Recognition of a bacterial lipoprotein by a minibinder

The surface covered by the binder was a stretch of β-strands and adjoining loops on a bacterial lipoprotein. Like many exposed sheets, it offered a mixture of aromatic, aliphatic and charged side chains, along with backbone groups available for hydrogen bonding. The binder was a miniprotein of 78 residues.

Target sequence, which may be one domain of the protein: MDDRVGAHMDDALAFVPSGANLLEAVRGELNGDGIEYQLLVIDQPTPEGLVPGQHGPNRVLLLLRGDGRGRWQLAARNDKLVPCSTRGGLAGDPFAYAMVEEGTFSVITNGGSRERWSSTYRFRYAPADKACWVDGVRRKVVDIETEATNIRDYSVAELGRVRFEDFDPSSVAEVSLP

Starting binder sequence: MEEEFEEVDLEELGIEEDEILEVVIRIYKDGVVNVKVKDVKAEELEELVEEYEGEEEYPIEIFFLHNIQKFPLKYLKK

All structures and binding outcomes described here came from computational prediction, and none was measured. Each mutant was made from, and compared with, the best design up to that point, called the working design.

At the start, binder residues E22, V24 and V37 gathered around the target's Y97, while the binder's R26, V32 and V33 met the target strand running from E24 to R27. Binder residues N67, I68 and Q69 lay against another patch, around the target's R116 and V142.

The first mutant carried Y58W, in a binder loop where the tyrosine had rested against the target's R4 and formed a hydrogen bond with it. The replacement was expected neither to help nor to hurt, and Y58 stayed. The tryptophan made no lasting contact with the target, which suggested that the interaction with R4 had contributed little.

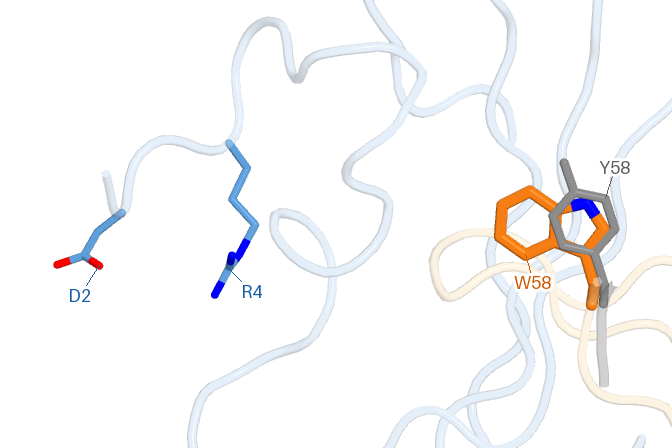
Y58W near target residues D2 and R4, with the old side chain in gray, the new one in orange and the target's residues in blue. Throughout, dashed lines are the polar contacts of just the one model drawn; the discussion ignores those that don't recur across predictions.

The next mutant combined D30Q and V32D. The binder's D30, in a loop, had no steady partner on the target, whereas V32, in the second strand, leaned on the target's R27. This mutant was expected to be a weaker binder and was set aside. It could not be placed on the target with confidence, so its contacts offered no explanation, and neither replacement could be singled out.

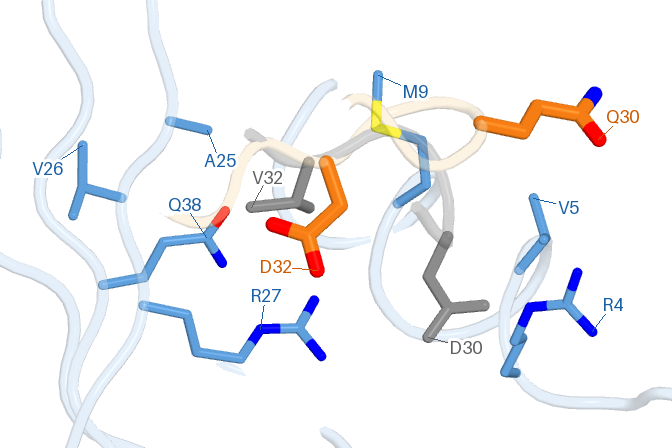
D30Q and V32D, with the mutant laid onto the earlier design's pose, near target residues including M9, R27 and Q38.

E22S shortened a side chain in the binder's first strand that had been hydrogen-bonded to the target's Y97. The change was expected to hurt, and the glutamate was retained. Again no reliable binding arrangement emerged. Serine may have been too short to reach the tyrosine, although no trustworthy structure was available to show this.

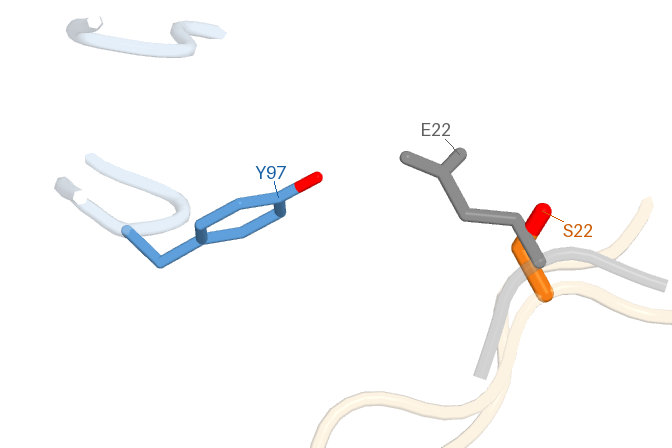
E22S beside the target's Y97.

I68M altered a binder loop residue that sat among the target's N110, R116, W117, S118, K140 and V142. The result was expected to be a stronger binder, and it became the working design. Methionine kept the same neighbours and added a backbone hydrogen bond to N110. Beside it, the binder's N67 gave up the target's V142 and E147 for a backbone hydrogen bond to R116 and contact with I144, and the binder's Q69 reached the target's A91. The flexible, unbranched side chain probably let the whole loop settle more favourably than the β-branched isoleucine had.

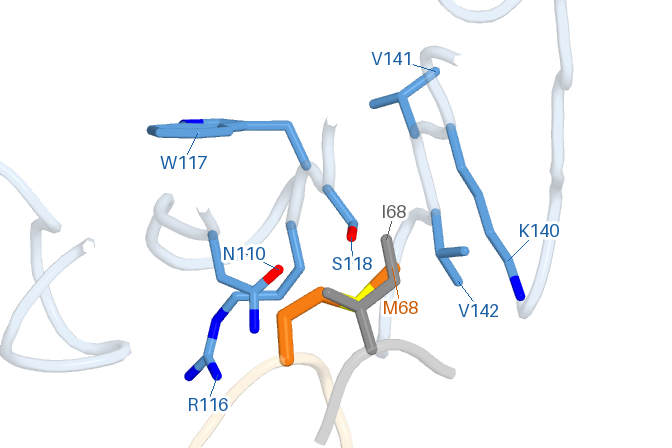
I68M among target residues including N110, R116, W117, S118, K140 and V142.

In the binder's second strand, V33H replaced a valine whose backbone was hydrogen-bonded to that of the target's A25. This replacement was expected to help, and it was carried forward with M68. Histidine preserved the pairing of the backbones, lay against the target's E24 and made a further hydrogen bond to the backbone of A25. A ring that offers both a flat face and polar nitrogens plausibly suited this exposed strand better than a purely aliphatic group.

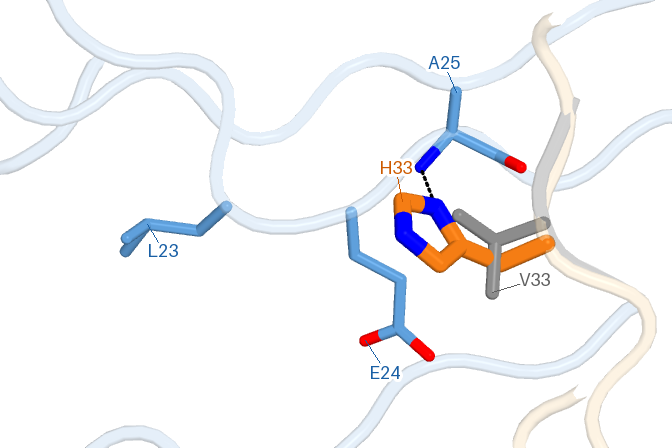
V33H alongside target residues L23, E24 and A25.

Q69R placed a positive charge in the binder's fourth strand, where glutamine had touched the target's A91 and formed a hydrogen bond with its R116. Expected binding was about the same, so Q69 remained. Arginine kept the contact with A91 and lost the bond to R116, a sign that this bond might be dispensable.

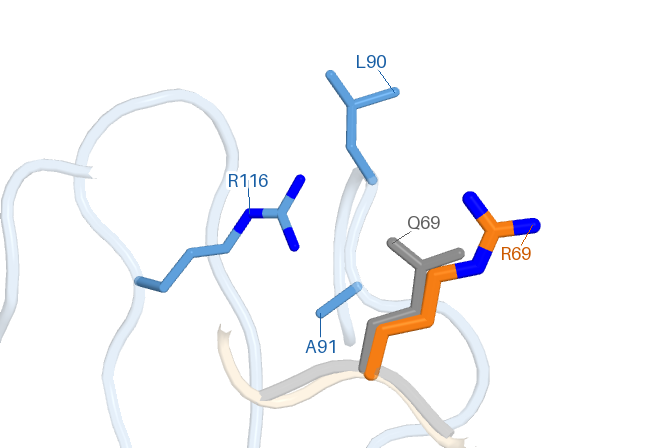
Q69R with target residues L90, A91 and R116.

V37I and K70R were then made together. The binder's V37 had lain against the target's Y97, and its K70 had donated a hydrogen bond to the backbone of the target's F95. The pair was expected to hurt and was not kept. Both contacts survived, and the arginine even added a salt bridge with the target's D93. The contacts therefore did not explain the result, and the cost could not be assigned to either replacement.

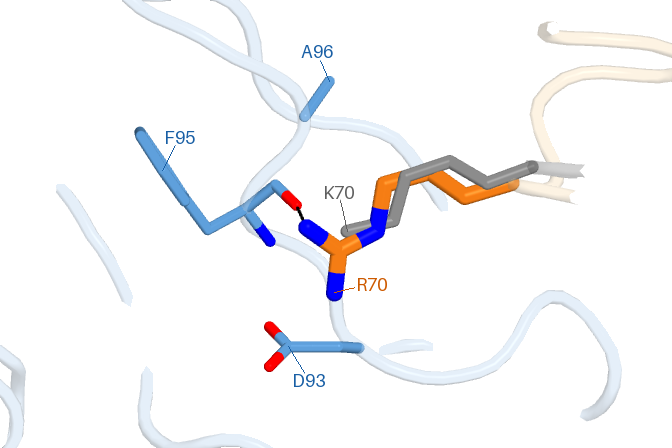
K70R near target residues D93, F95 and A96.

Q69D put a short acidic side chain in place of the binder glutamine that spanned the target's A91 and R116. A much weaker binder was expected, and the working design stood. Aspartate formed a salt bridge with R116 but no longer touched A91. Since arginine had kept A91 without R116 and been tolerated, reaching the alanine seemed to matter more than complementing the charge.

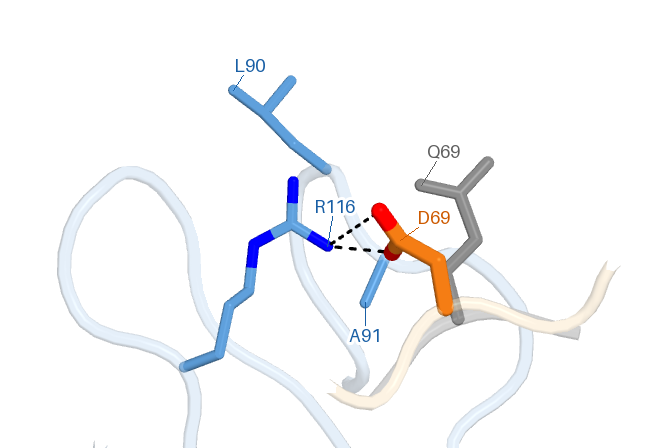
Q69D with target residues L90, A91 and R116.

Another mutant paired V37M in the binder's second strand with L65F in its third. Both original residues had rested against the target's Y97. Together the replacements were expected to help, and both entered the working design. M37 stayed on Y97, and F65 covered the target's A96 as well as Y97, although the binder's K70 lost its hydrogen bond to the target's F95. Larger nonpolar groups probably enclosed the tyrosine more fully, but this mutant alone could not divide the credit.

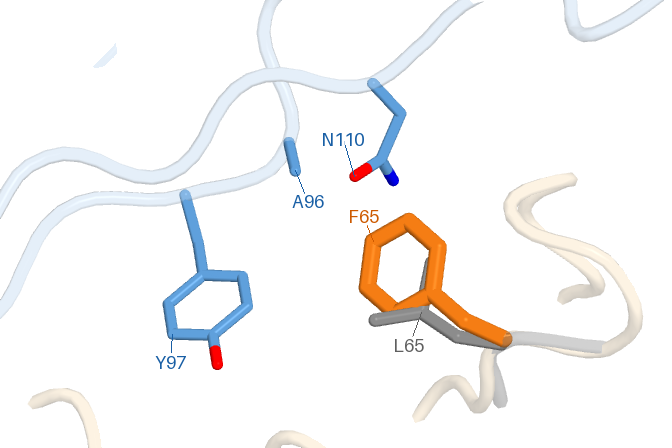
L65F near target residues A96, Y97 and N110.

M37V restored the original valine in place of the methionine that touched the target's Y97, leaving the binder's F65 as it was. The reversion was expected to give a weaker binder, so M37 was kept. Valine contacted both Y97 and the target's M99, but the binder's nearby V35 lost its hold on Y97. Methionine thus made a contribution of its own, perhaps by allowing the second strand to lie so that V35 also met the ring.

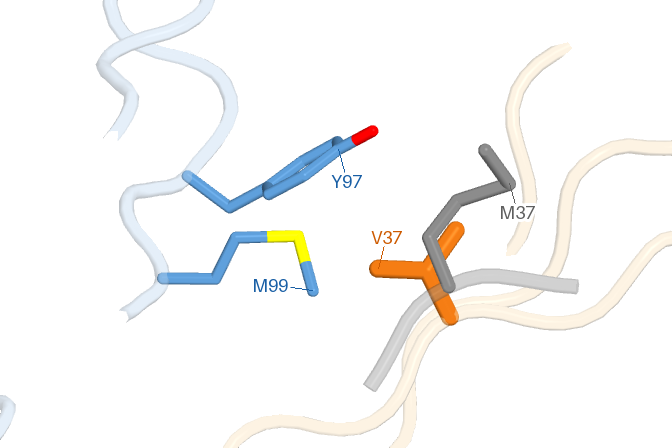
M37V beside target residues Y97 and M99.

Q69E introduced an acid of the same length as the binder's glutamine, which in this working design touched only the target's A91. The mutant was expected to bind about equally well and was not adopted. Glutamate held on to A91 and formed a salt bridge with the target's R116. Although aspartate had been tried in an earlier design, the series supported one reading: side chains long enough to touch A91 were acceptable whatever their charge, and the salt bridge added little.

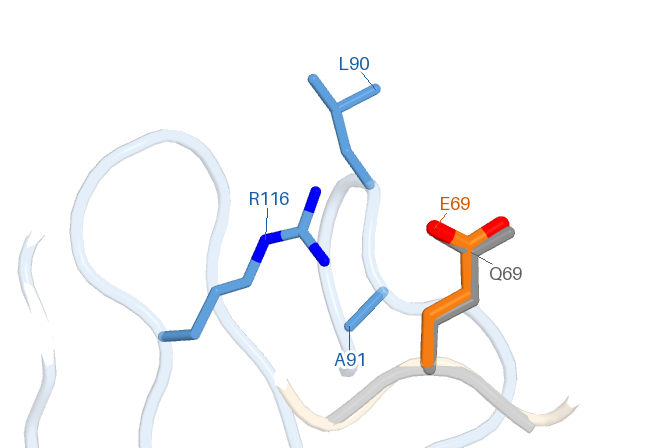
Q69E with target residues L90, A91 and R116.

With E22P, proline replaced the binder glutamate that by now lay against the target's Y97 as well as hydrogen-bonding to it. This was expected to hurt, and E22 stayed. Proline found no steady contact, and the binder's V35 also parted from Y97. Proline has neither a polar side chain nor a backbone NH, so it may have both removed a direct interaction and distorted the first strand.

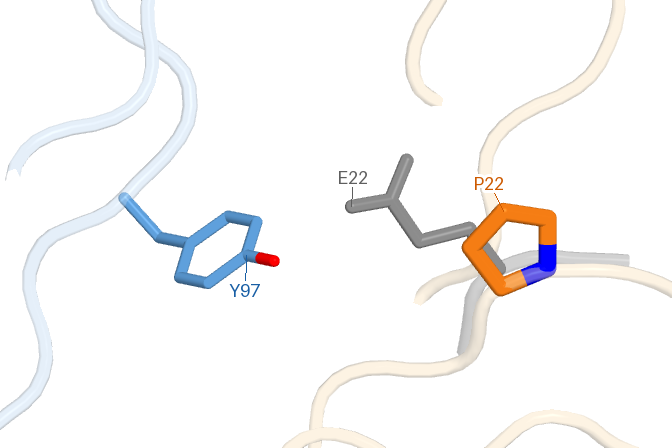
E22P beside the target's Y97.

V32E brought a negative charge to the binder position where valine leaned on the target's R27. No appreciable change in binding was expected, and the valine was retained. Glutamate still lay along R27, formed a salt bridge with it and also touched the target's M9. An exposed ion pair often barely repays the cost of displacing water and ordering flexible side chains, which may have been the case here.

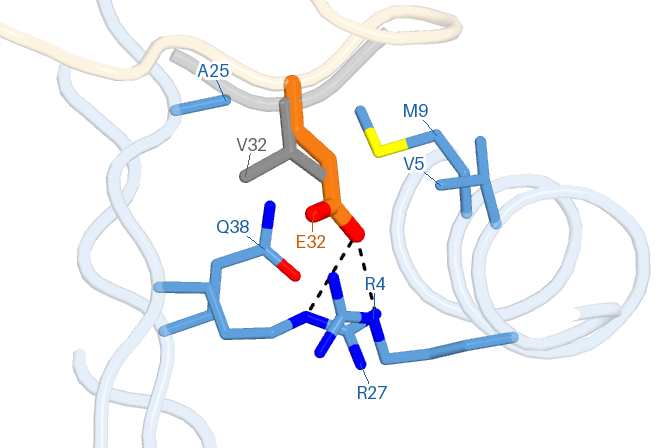
V32E near target residues including M9, R27 and Q38.

H33F was next combined with M37V. The binder's H33 had touched the target's E24 and A25 and bonded to the A25 backbone through both its main chain and its side chain, while M37 had lain on the target's Y97. The double mutant was expected to be a weaker binder and was dropped. Phenylalanine kept the packing and backbone pairing but lacked the side-chain hydrogen bond, and the binder's R26 gained a bond to the backbone of the target's L23. V37 touched the target's Y97 and M99, and the binder's V35 again left Y97. Because M37V had been unfavourable by itself, the effect of H33F remained uncertain.

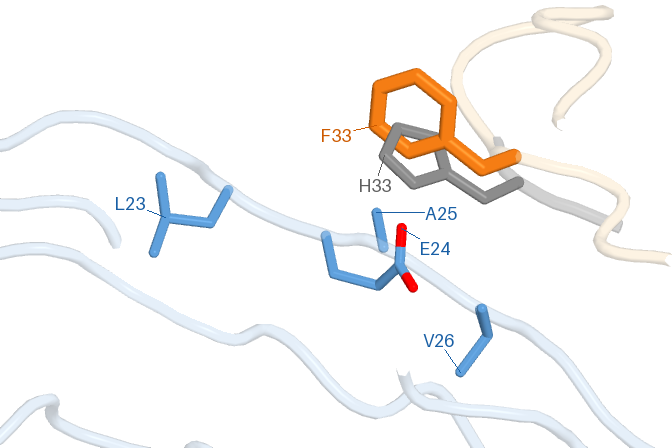
H33F alongside target residues L23, E24, A25 and V26.

F65M exchanged the binder's aromatic ring over the target's A96 and Y97 for a flexible chain. The replacement was expected to hurt greatly, and F65 remained. Methionine only grazed the target's A96 and N110, and neither it nor the binder's V35 held Y97. New contacts between the binder's K70 and A96, including a hydrogen bond to the alanine's backbone, did not compensate. The broad, rigid ring probably filled this space and supported the neighbouring contacts in a way that methionine could not.

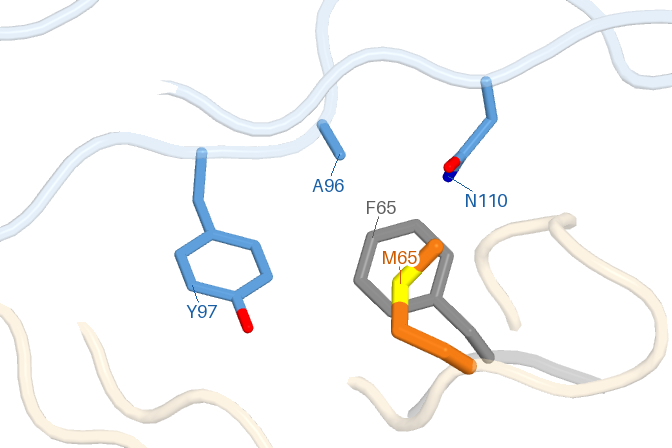
F65M near target residues A96, Y97 and N110.

V24T and N67Y changed separate parts of the interface at once. The binder's V24 had touched the target's Y97, and its N67 had made a backbone hydrogen bond to the target's R116 while resting on I144. This mutant was expected to be a far weaker binder and was discarded. Its position on the target was too uncertain for contacts to be read. A polar group beside Y97 or a bulky ring in the loop might have been responsible, but the effects could not be separated.

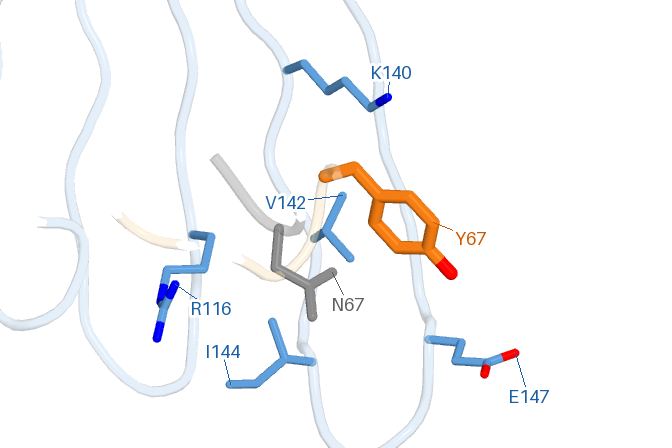
N67Y, with the mutant laid onto the earlier design's pose, near target residues R116, K140, V142, I144 and E147.

E22L and V24A both fell in the binder's first strand, where each original residue had touched the target's Y97 and the glutamate had also formed a hydrogen bond with it. The combination was expected to hurt severely, and the working design was unchanged. Leucine still met Y97 but could not hydrogen-bond to it, and alanine made no lasting contact. The binder's V35 traded Y97 for the target's E24, and its H33 lost the backbone pairing with the target's A25. Loosening the hold on Y97 apparently disturbed the second strand too, although the share of each replacement was unknown.

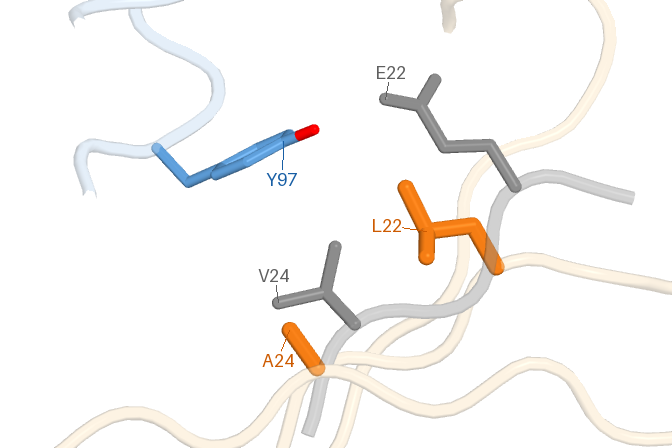
E22L and V24A beside the target's Y97.

The best design overall carried V33H, V37M, L65F and I68M. It was expected to be a much stronger binder than the starting design, and its interface was predicted with confidence.

Final binder sequence: MEEEFEEVDLEELGIEEDEILEVVIRIYKDGVHNVKMKDVKAEELEELVEEYEGEEEYPIEIFFFHNMQKFPLKYLKK

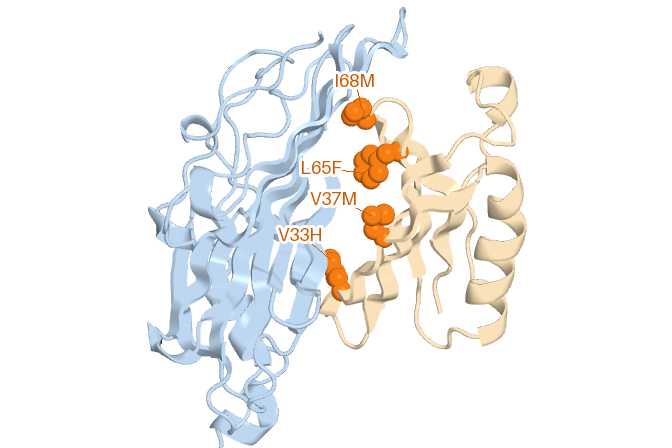
The whole final complex, with the target in pale blue, the binder in pale orange and the side chains that differ from the start as orange spheres.

Taken together, the predictions favoured a binder that surrounded the target's Y97. On the binder, this called for a glutamate able to reach and hydrogen-bond at position 22, methionine rather than valine at 37 and an aromatic ring at 65, with the valines at 24 and 35 completing the nonpolar cluster. They also favoured histidine at binder position 33, adding a side-chain hydrogen bond to the backbone pairing with the target's A25, and a flexible methionine at 68, among the target's N110, W117 and V142. Binder position 69 appeared to need enough length to touch the target's A91, regardless of charge.

The predictions argued against serine or proline at binder position 22, methionine at 65 and aspartate at 69, and more generally against changes that drew the binder's V35 away from the target's Y97. New salt bridges to the target's R27, D93 or R116 came with no expected gain in binding in the mutants that formed them. On this surface, close nonpolar fit and hydrogen bonds involving the backbone were favoured over added charge pairs.